The target is a UPF0033 domain-containing protein from Sutterellaceae, possibly a single domain of it.

Target sequence: MEDLTVNSEIDTKGTKCPMPMLKTKKALAKMLSGEVLRILATDPHAEIDLKQFAQQTGHEFISSNLEDGVYVILMRRK

Starting antibody Fv, numbered sequentially along each chain: VH: QVQLQESGPGLVKPSETLSLTCTVSGGSIISSFYELTWIRQSPGKGLEWIGHIVGPEETFYNPSLKSRLTISIDTSKTQFSLKLSSVTAADTAIYYCVRLDAFEITYIWGQGTMVTVSS VL: DIQMTQSPSSLSASVGDRVTITCQASQDYPDYFNWYQQKPGKAPKLLIYDADSLQTGVPSRFSGSGSGTDFTFTISSLQPEDIATYFCQHESSEPIAFGGGTKVEIK

Computed backbone of the complex, before any changes:
Amino acid sequence: MEDLTVNSEIDTKGTKCPMPMLKTKKALAKMLSGEVLRILATDPHAEIDLKQFAQQTGHEFISSNLEDGVYVILMRRK
Amino acid sequence: QVQLQESGPGLVKPSETLSLTCTVSGGSIISSFYELTWIRQSPGKGLEWIGHIVGPEETFYNPSLKSRLTISIDTSKTQFSLKLSSVTAADTAIYYCVRLDAFEITYIWGQGTMVTVSS
Amino acid sequence: DIQMTQSPSSLSASVGDRVTITCQASQDYPDYFNWYQQKPGKAPKLLIYDADSLQTGVPSRFSGSGSGTDFTFTISSLQPEDIATYFCQHESSEPIAFGGGTKVEIK
Repeated sequence: MEDLTVNSEIDTKGTKCPMPMLKTKKALAKMLSGEVLRILATDPHAEIDLKQFAQQTGHEFISSNLEDGVYVILMRRK
Repeated sequence: QVQLQESGPGLVKPSETLSLTCTVSGGSIISSFYELTWIRQSPGKGLEWIGHIVGPEETFYNPSLKSRLTISIDTSKTQFSLKLSSVTAADTAIYYCVRLDAFEITYIWGQGTMVTVSS
Repeated sequence: DIQMTQSPSSLSASVGDRVTITCQASQDYPDYFNWYQQKPGKAPKLLIYDADSLQTGVPSRFSGSGSGTDFTFTISSLQPEDIATYFCQHESSEPIAFGGGTKVEIK
């Protein structure tokens, strides 16, 4: 079930909004169009913020899965 | 251009409530991307985080001040406020308000306002 | 709660020198460190965010690095206008904490 290639990963565990979104924006700015970013977060507001961020910027929000208290979020660089 | 300005009394008597307002002009204070923060600075203690509002819905306070502290927002006036009850000389400081916009990665500080707690 | 130990508390250097300031966090945290410059009578000004990202409009002689508990701020070639007090700050979790500051002077 690991068909998607992840091009970069950032760890935002232990931080609260808006910090996960700040770090995600920094990471995406360094990536090429179509590349996939994995974001690790523990703040549930991070999932909400990243969905809104994707909608506003045109980046794709691919998925979010909660695994052992960690949100594993995938986004695609527009 | 967004600007922040602190306002309130510069002198507060011991045991009374310190009340400050931060007015935001040229921009807004409502967004899930905003962090609205109060910070103070004293000659003896340097910079101290007081508390902040995140995404207008959730407020966090410095535990050392929490029992005396209220931070609130007035969206109709584009303002957020600080109330600190039962003040002592230890609360004498320059008080700053700050807005973080995490979407634009910008931190905008007010000019600061001096508050002296004295009889 | 995270304590920040910033060192040195003051330093004196010549124009053109490399200046290094360090902050050590009491706990291992992601790279959510900011560095601020404060001149007398002014609010702090953000120079570096997220440990190593230069804020727009800030000269490239300023830089930051580090991760975990150890963070470093560098001025590659000190200029007269860099006389100020510099502060580190973490934003990883509440309560937010600042370093004690480093006063930088020309000598």

All structures and binding outcomes here are computer predictions, not measurements.

## Step 1: heavy 103, light 31 and 52

The heavy F103L + light D31L + light D52G form is predicted to grip the target less tightly than the starting design, our baseline. It trades an aromatic ring in CDR-H3 for leucine and removes acids from CDR-L1 and CDR-L2. Neither design settles into a reliable pose, so contacts cannot explain the loss.

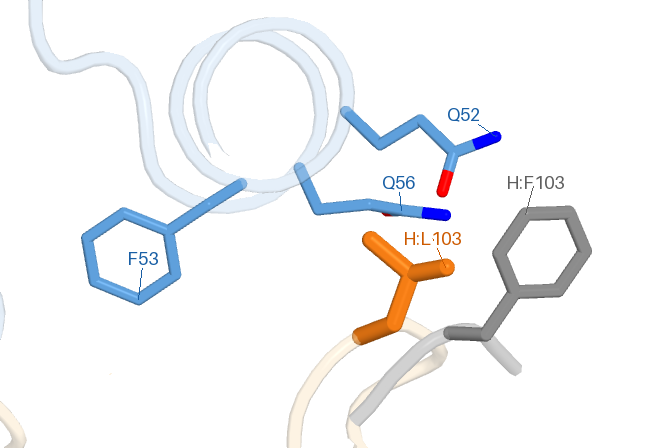
Heavy F103L near target Gln52, Phe53 and Gln56, with the old binder laid onto the new pose (old side chain gray, new orange, target blue). Dashes in these pictures mark polar contacts in a single prediction; the description keeps to bonds found in a majority of the models.

## Step 2: light 91

Light E91T likely leaves complex formation about unaffected. Exchanging this CDR-L3 acid for a small, neutral threonine leaves the pose unresolved, and the baseline stays.

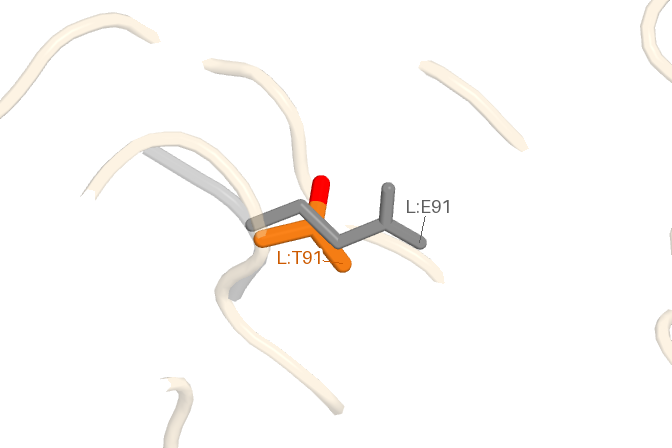
Light E91T, with the old binder laid onto the new pose and no target residue close enough to draw.

## Step 3: heavy 103

With heavy F103I, the target is expected to find the binder a looser partner. Isoleucine is hydrophobic but lacks phenylalanine's broad, flat ring. This suggests that hydrophobicity alone is not enough, though there is no dependable pose to check. Phe103 stays.

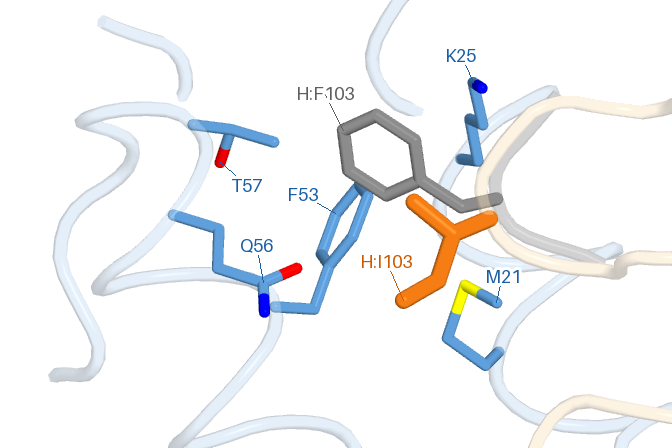
Heavy F103I with target Met21, Lys25, Phe53, Gln56 and Thr57.

## Step 4: heavy 100

For heavy L100T, the prediction is reduced binding. The replacement makes this CDR-H3 side chain shorter and more polar. Docking is uncertain before and after, so no lost contact can be named. Leu100 is kept.

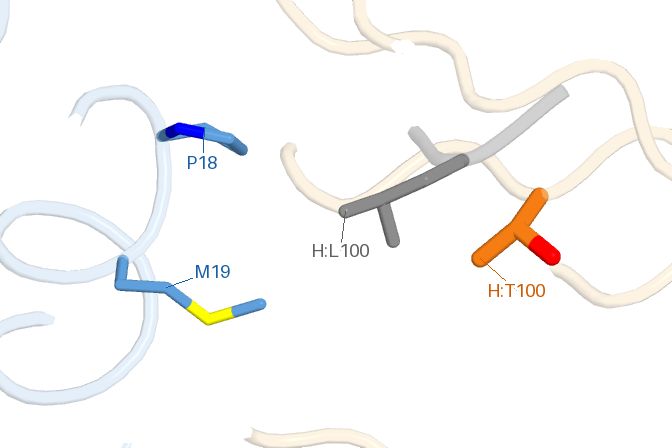
Heavy L100T with target Pro18 and Met19.

## Step 5: heavy 100

The heavy L100V variant's predicted affinity is lower than the baseline's. Valine is nonpolar, so threonine's hydroxyl is unlikely to be the whole problem. Both are shorter than leucine and branch next to the backbone, so reach or loop shape may matter, but the pose remains undefined. The baseline stands.

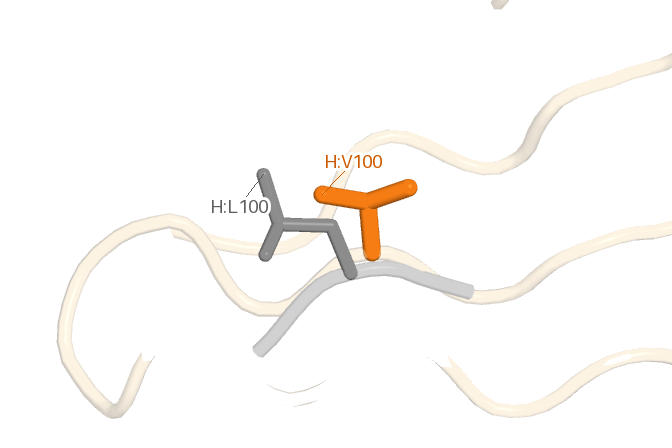
Heavy L100V, with the old binder laid onto the new pose and no target residue within drawing range.

## Step 6: heavy 57

Heavy E57G has a favorable predicted effect on binding and becomes the baseline. The binder now takes a defined position on the target, although Gly57, in CDR-H2, makes no lasting contact itself. The benefit is presumably indirect: glycine removes a charge and permits backbone turns that other residues resist.

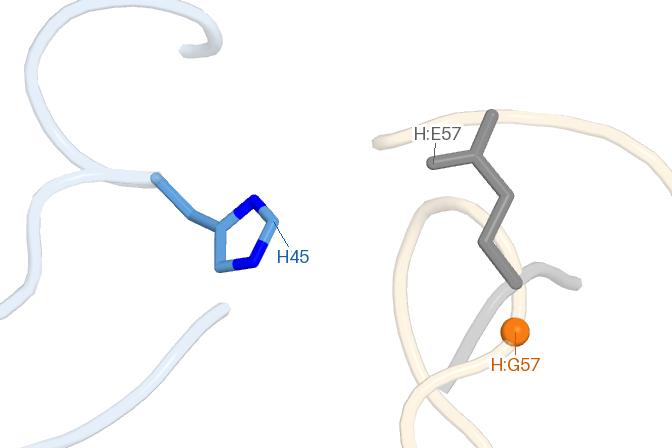
Heavy E57G with target His45.

## Step 7: heavy 103

The heavy F103E form is modelled to hold the target less tightly. In the baseline, heavy Phe103 rests against target Phe53, Gln56 and Thr57, and its backbone hydrogen-bonds to target Lys25. With glutamate, the defined pose disappears. A carboxylate probably suits this partly aromatic patch poorly, even with a lysine nearby. Phe103 remains.

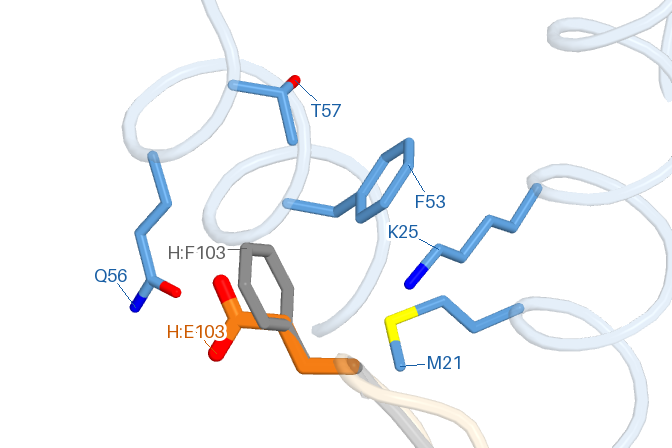
Heavy F103E, laid onto the earlier design's pose, with target Met21, Lys25, Phe53, Gln56 and Thr57.

## Step 8: heavy 35

Heavy E35M likely favors complex formation and is carried forward. Both side chains at this CDR-H1 position lie against target Pro18, in a loop. Methionine plausibly suits the nonpolar proline ring better, since it covers it without burying a charge. Elsewhere, light Asp52 gains a salt bridge to target Lys30, which may contribute.

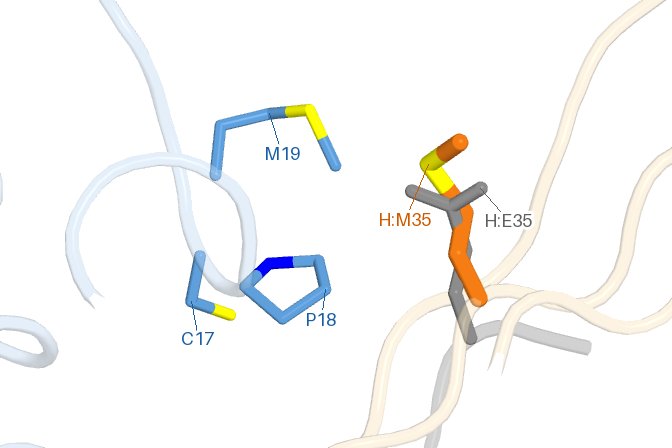
Heavy E35M with target Cys17, Pro18 and Met19.

## Step 9: heavy 55 and 103

Adding heavy G55H + F103M is predicted to make the binder a looser partner. Position 55, in CDR-H2, has no persistent target contact as either residue. Heavy Met103 keeps the backbone bond to target Lys25 and still meets Phe53 and Gln56, but loses the ring's contacts with Met21 and Thr57.

Heavy Val54 also leaves target Cys17, light Tyr32 loses its hydrogen bond to the target Met19 backbone, and light Asp50 loses its salt bridge to target Lys23. Reduced coverage at 103 is a plausible cause, but the replacements cannot be separated. Neither is kept.

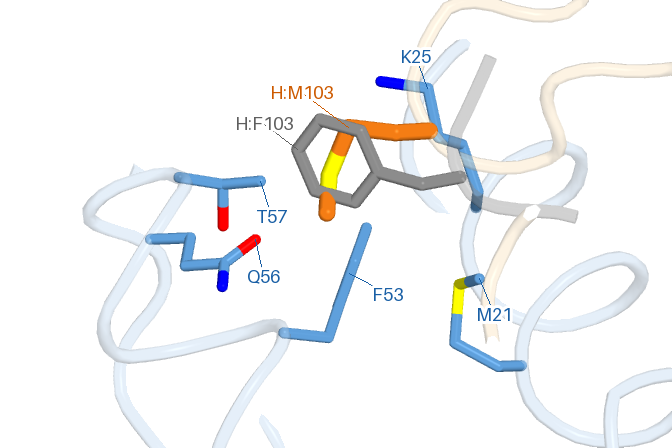
Heavy F103M with target Met21, Lys25, Phe53, Gln56 and Thr57.

## Step 10: heavy 105, light 32 and 50

The prediction for heavy I105T + light Y32L + light D50G is enhanced binding, and all three enter the baseline. In CDR-H3, heavy Ile105 lies against target Leu22 and Lys25, whereas threonine offers Lys25 a hydrogen bond. In CDR-L1, light Tyr32 touches target Thr15, Met19 and Lys23 and bonds to the Met19 backbone; leucine instead sits against helical Leu22 and Lys23. In CDR-L2, light Asp50 forms salt bridges with target Lys23 and Lys26, while glycine only grazes Lys26.

Light Asp52 and Ser53 also lose their polar links to target Lys26. Meanwhile, heavy Ser32 loses a hydrogen bond to target Gln52, but heavy Val54 reaches target Pro18, heavy Glu58 pairs with target Lys16, and the heavy Ala102 backbone bonds to target Lys25. Better overall seating may outweigh the lost salt bridges, though no single replacement can be credited.

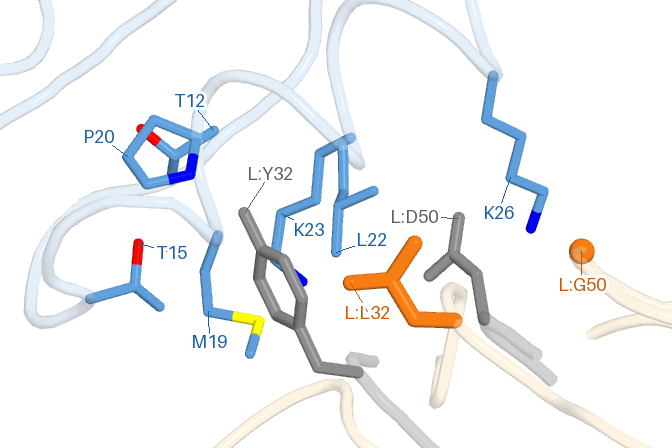
Light Y32L + D50G with target Thr12, Thr15, Met19, Pro20, Leu22, Lys23 and Lys26.

## Step 11: heavy 60

The heavy F60Y variant's computed affinity is about the same as the baseline's. Either ring at this CDR-H2 position lies against target Lys16, and the added hydroxyl makes no new bond to the target. Phe60 stays.

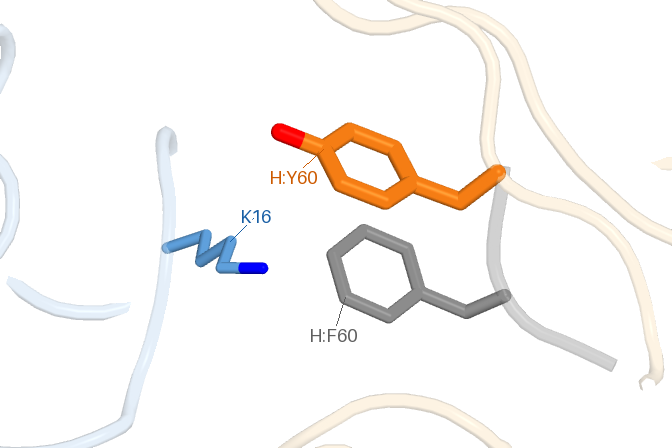
Heavy F60Y with target Lys16.

## Step 12: heavy 60, 103 and 105

The modelled effect of heavy F60R + F103L + T105N on binding is unfavorable. Heavy Arg60 still touches target Lys16, though it brings a positive charge to a lysine. Heavy Asn105 preserves the hydrogen bond to target Lys25, and heavy Ser32 regains its bond to target Gln52. Heavy Leu103 keeps its backbone bond and its contact with target Phe53, but gives up Met21, Gln56 and Thr57. That smaller footprint fits the earlier results at 103, without being isolated here. The baseline is unchanged.

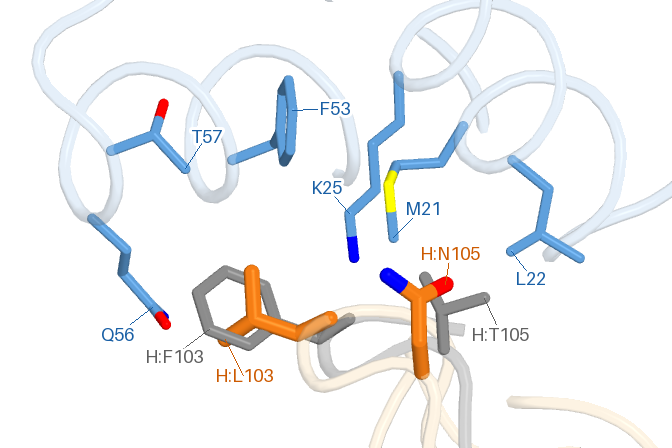
Heavy F103L + T105N with target Met21, Leu22, Lys25, Phe53, Gln56 and Thr57.

## Step 13: heavy 33, light 92

The heavy F33R + light S92D form is predicted to grip the target far more tightly and becomes the baseline. In CDR-L3, light Ser92 has a backbone hydrogen bond to target Lys23; aspartate makes a salt bridge instead, matching the lysine's charge. In CDR-H1, heavy Phe33 lies against target Met21, Asp49 and Gln52, whereas arginine only brushes Pro18, Asp49 and Gln56.

Heavy Ser32 now meets target Cys17 and His45, and heavy Pro56 also reaches His45. Packing is lost between heavy Val54 and target Pro18, heavy Phe103 and target Thr57, and light Asp31 and target Lys23. The new salt bridge and a resettling of the heavy loops could both contribute; their shares are unknown.

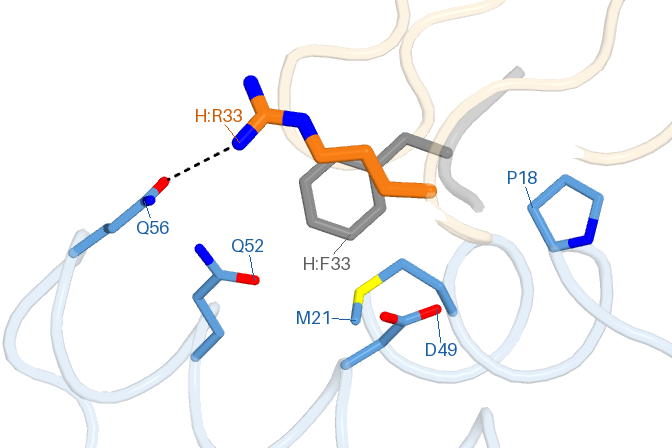
Heavy F33R with target Pro18, Met21, Asp49, Gln52 and Gln56.

## Step 14: heavy 54 and 102, light 96

Heavy V54F + heavy A102E + light I96P likely disfavors complex formation strongly. In CDR-H3, heavy Ala102 nestles against target Pro18, Met21 and Leu22. Glutamate keeps the backbone bond to target Lys25 but loses Leu22 and brings its charge near target Asp49. Heavy Phe54, in CDR-H2, adds target His45 to valine's Cys17 contact. Light Pro96, in CDR-L3, loses isoleucine's faint touch on target Met19.

Heavy Leu100 gains target Pro18, but heavy Ser32, Met35 and Pro56 lose target Cys17, Met19 and His45, respectively. Crowding and repulsion at 102 are plausible causes, though the other replacements may share the blame. None is kept.

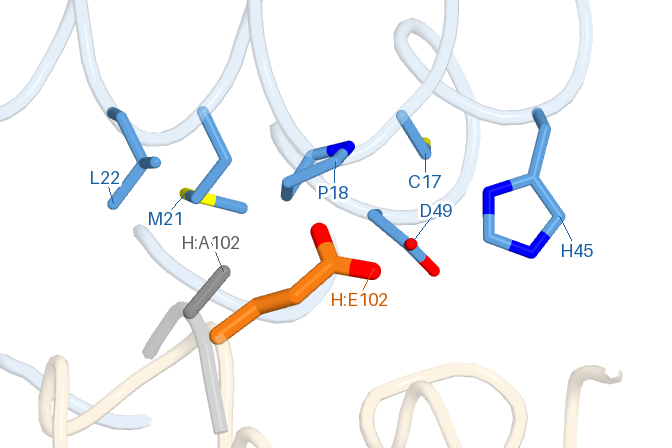
Heavy A102E with target Cys17, Pro18, Met21, Leu22, His45 and Asp49.

## Step 15: heavy 102

With heavy A102L, the target is expected to find the binder a far looser partner. Alanine's snug contacts with target Pro18, Met21 and Leu22 and its backbone bond to Lys25 give way to no reliable pose at all. Leucine is uncharged and matches these nonpolar neighbors chemically, so size is the likely problem, as it may also be for glutamate. Ala102 stays.

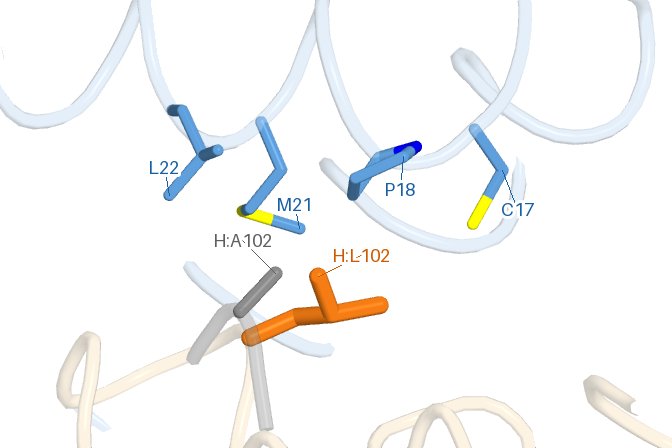
Heavy A102L with target Cys17, Pro18, Met21 and Leu22.

## The resulting design

The best design is the baseline from step 13, carrying heavy F33R + E35M + E57G + I105T and light Y32L + D50G + S92D. Its predicted binding is far better than the starting design's, and its interface is modelled with confidence.

Final sequence: VH: QVQLQESGPGLVKPSETLSLTCTVSGGSIISSRYMLTWIRQSPGKGLEWIGHIVGPGETFYNPSLKSRLTISIDTSKTQFSLKLSSVTAADTAIYYCVRLDAFETTYIWGQGTMVTVSS VL: DIQMTQSPSSLSASVGDRVTITCQASQDYPDLFNWYQQKPGKAPKLLIYGADSLQTGVPSRFSGSGSGTDFTFTISSLQPEDIATYFCQHEDSEPIAFGGGTKVEIK

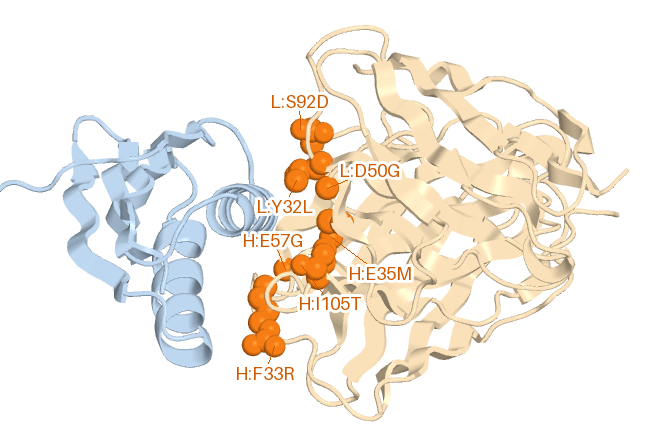
The whole final complex, with the target pale blue, the binder pale orange and side chains that differ from the start as orange spheres.

## What the target wants

The predictions favor nonpolar cover for target Pro18, Met19, Met21 and Leu22, supplied by heavy Met35, Leu100 and Ala102 and light Leu32. Heavy 102 appears to need a small side chain. At heavy 103 they favor phenylalanine, which spans target Met21, Asp49, Gln52, Phe53 and Gln56; every variant replacing it fares worse. The backbones of heavy 102 and 103, together with heavy Thr105, hydrogen-bond to target Lys25.

Around this center, the favored design pairs acids with lysines: light Asp31 and Asp92 with target Lys23, light Asp52 with target Lys30, and heavy Glu58 with target Lys16, although Glu58 also lies near target Asp43. Heavy Ser32, Val54 and Pro56 cover the Cys17 and His45 region of the target, with Ser32 also bonding to target Asp49. Heavy 60 accepts phenylalanine or tyrosine against target Lys16.

The predictions argue against enlarging heavy 102, shortening heavy Leu100, or adding acids indiscriminately to this lysine-rich face. Methionine at heavy 35, glycine at heavy 57 and phenylalanine at heavy 103 are each favored over glutamate. Negative charge appears best placed where it meets a lysine and stays clear of the nonpolar center.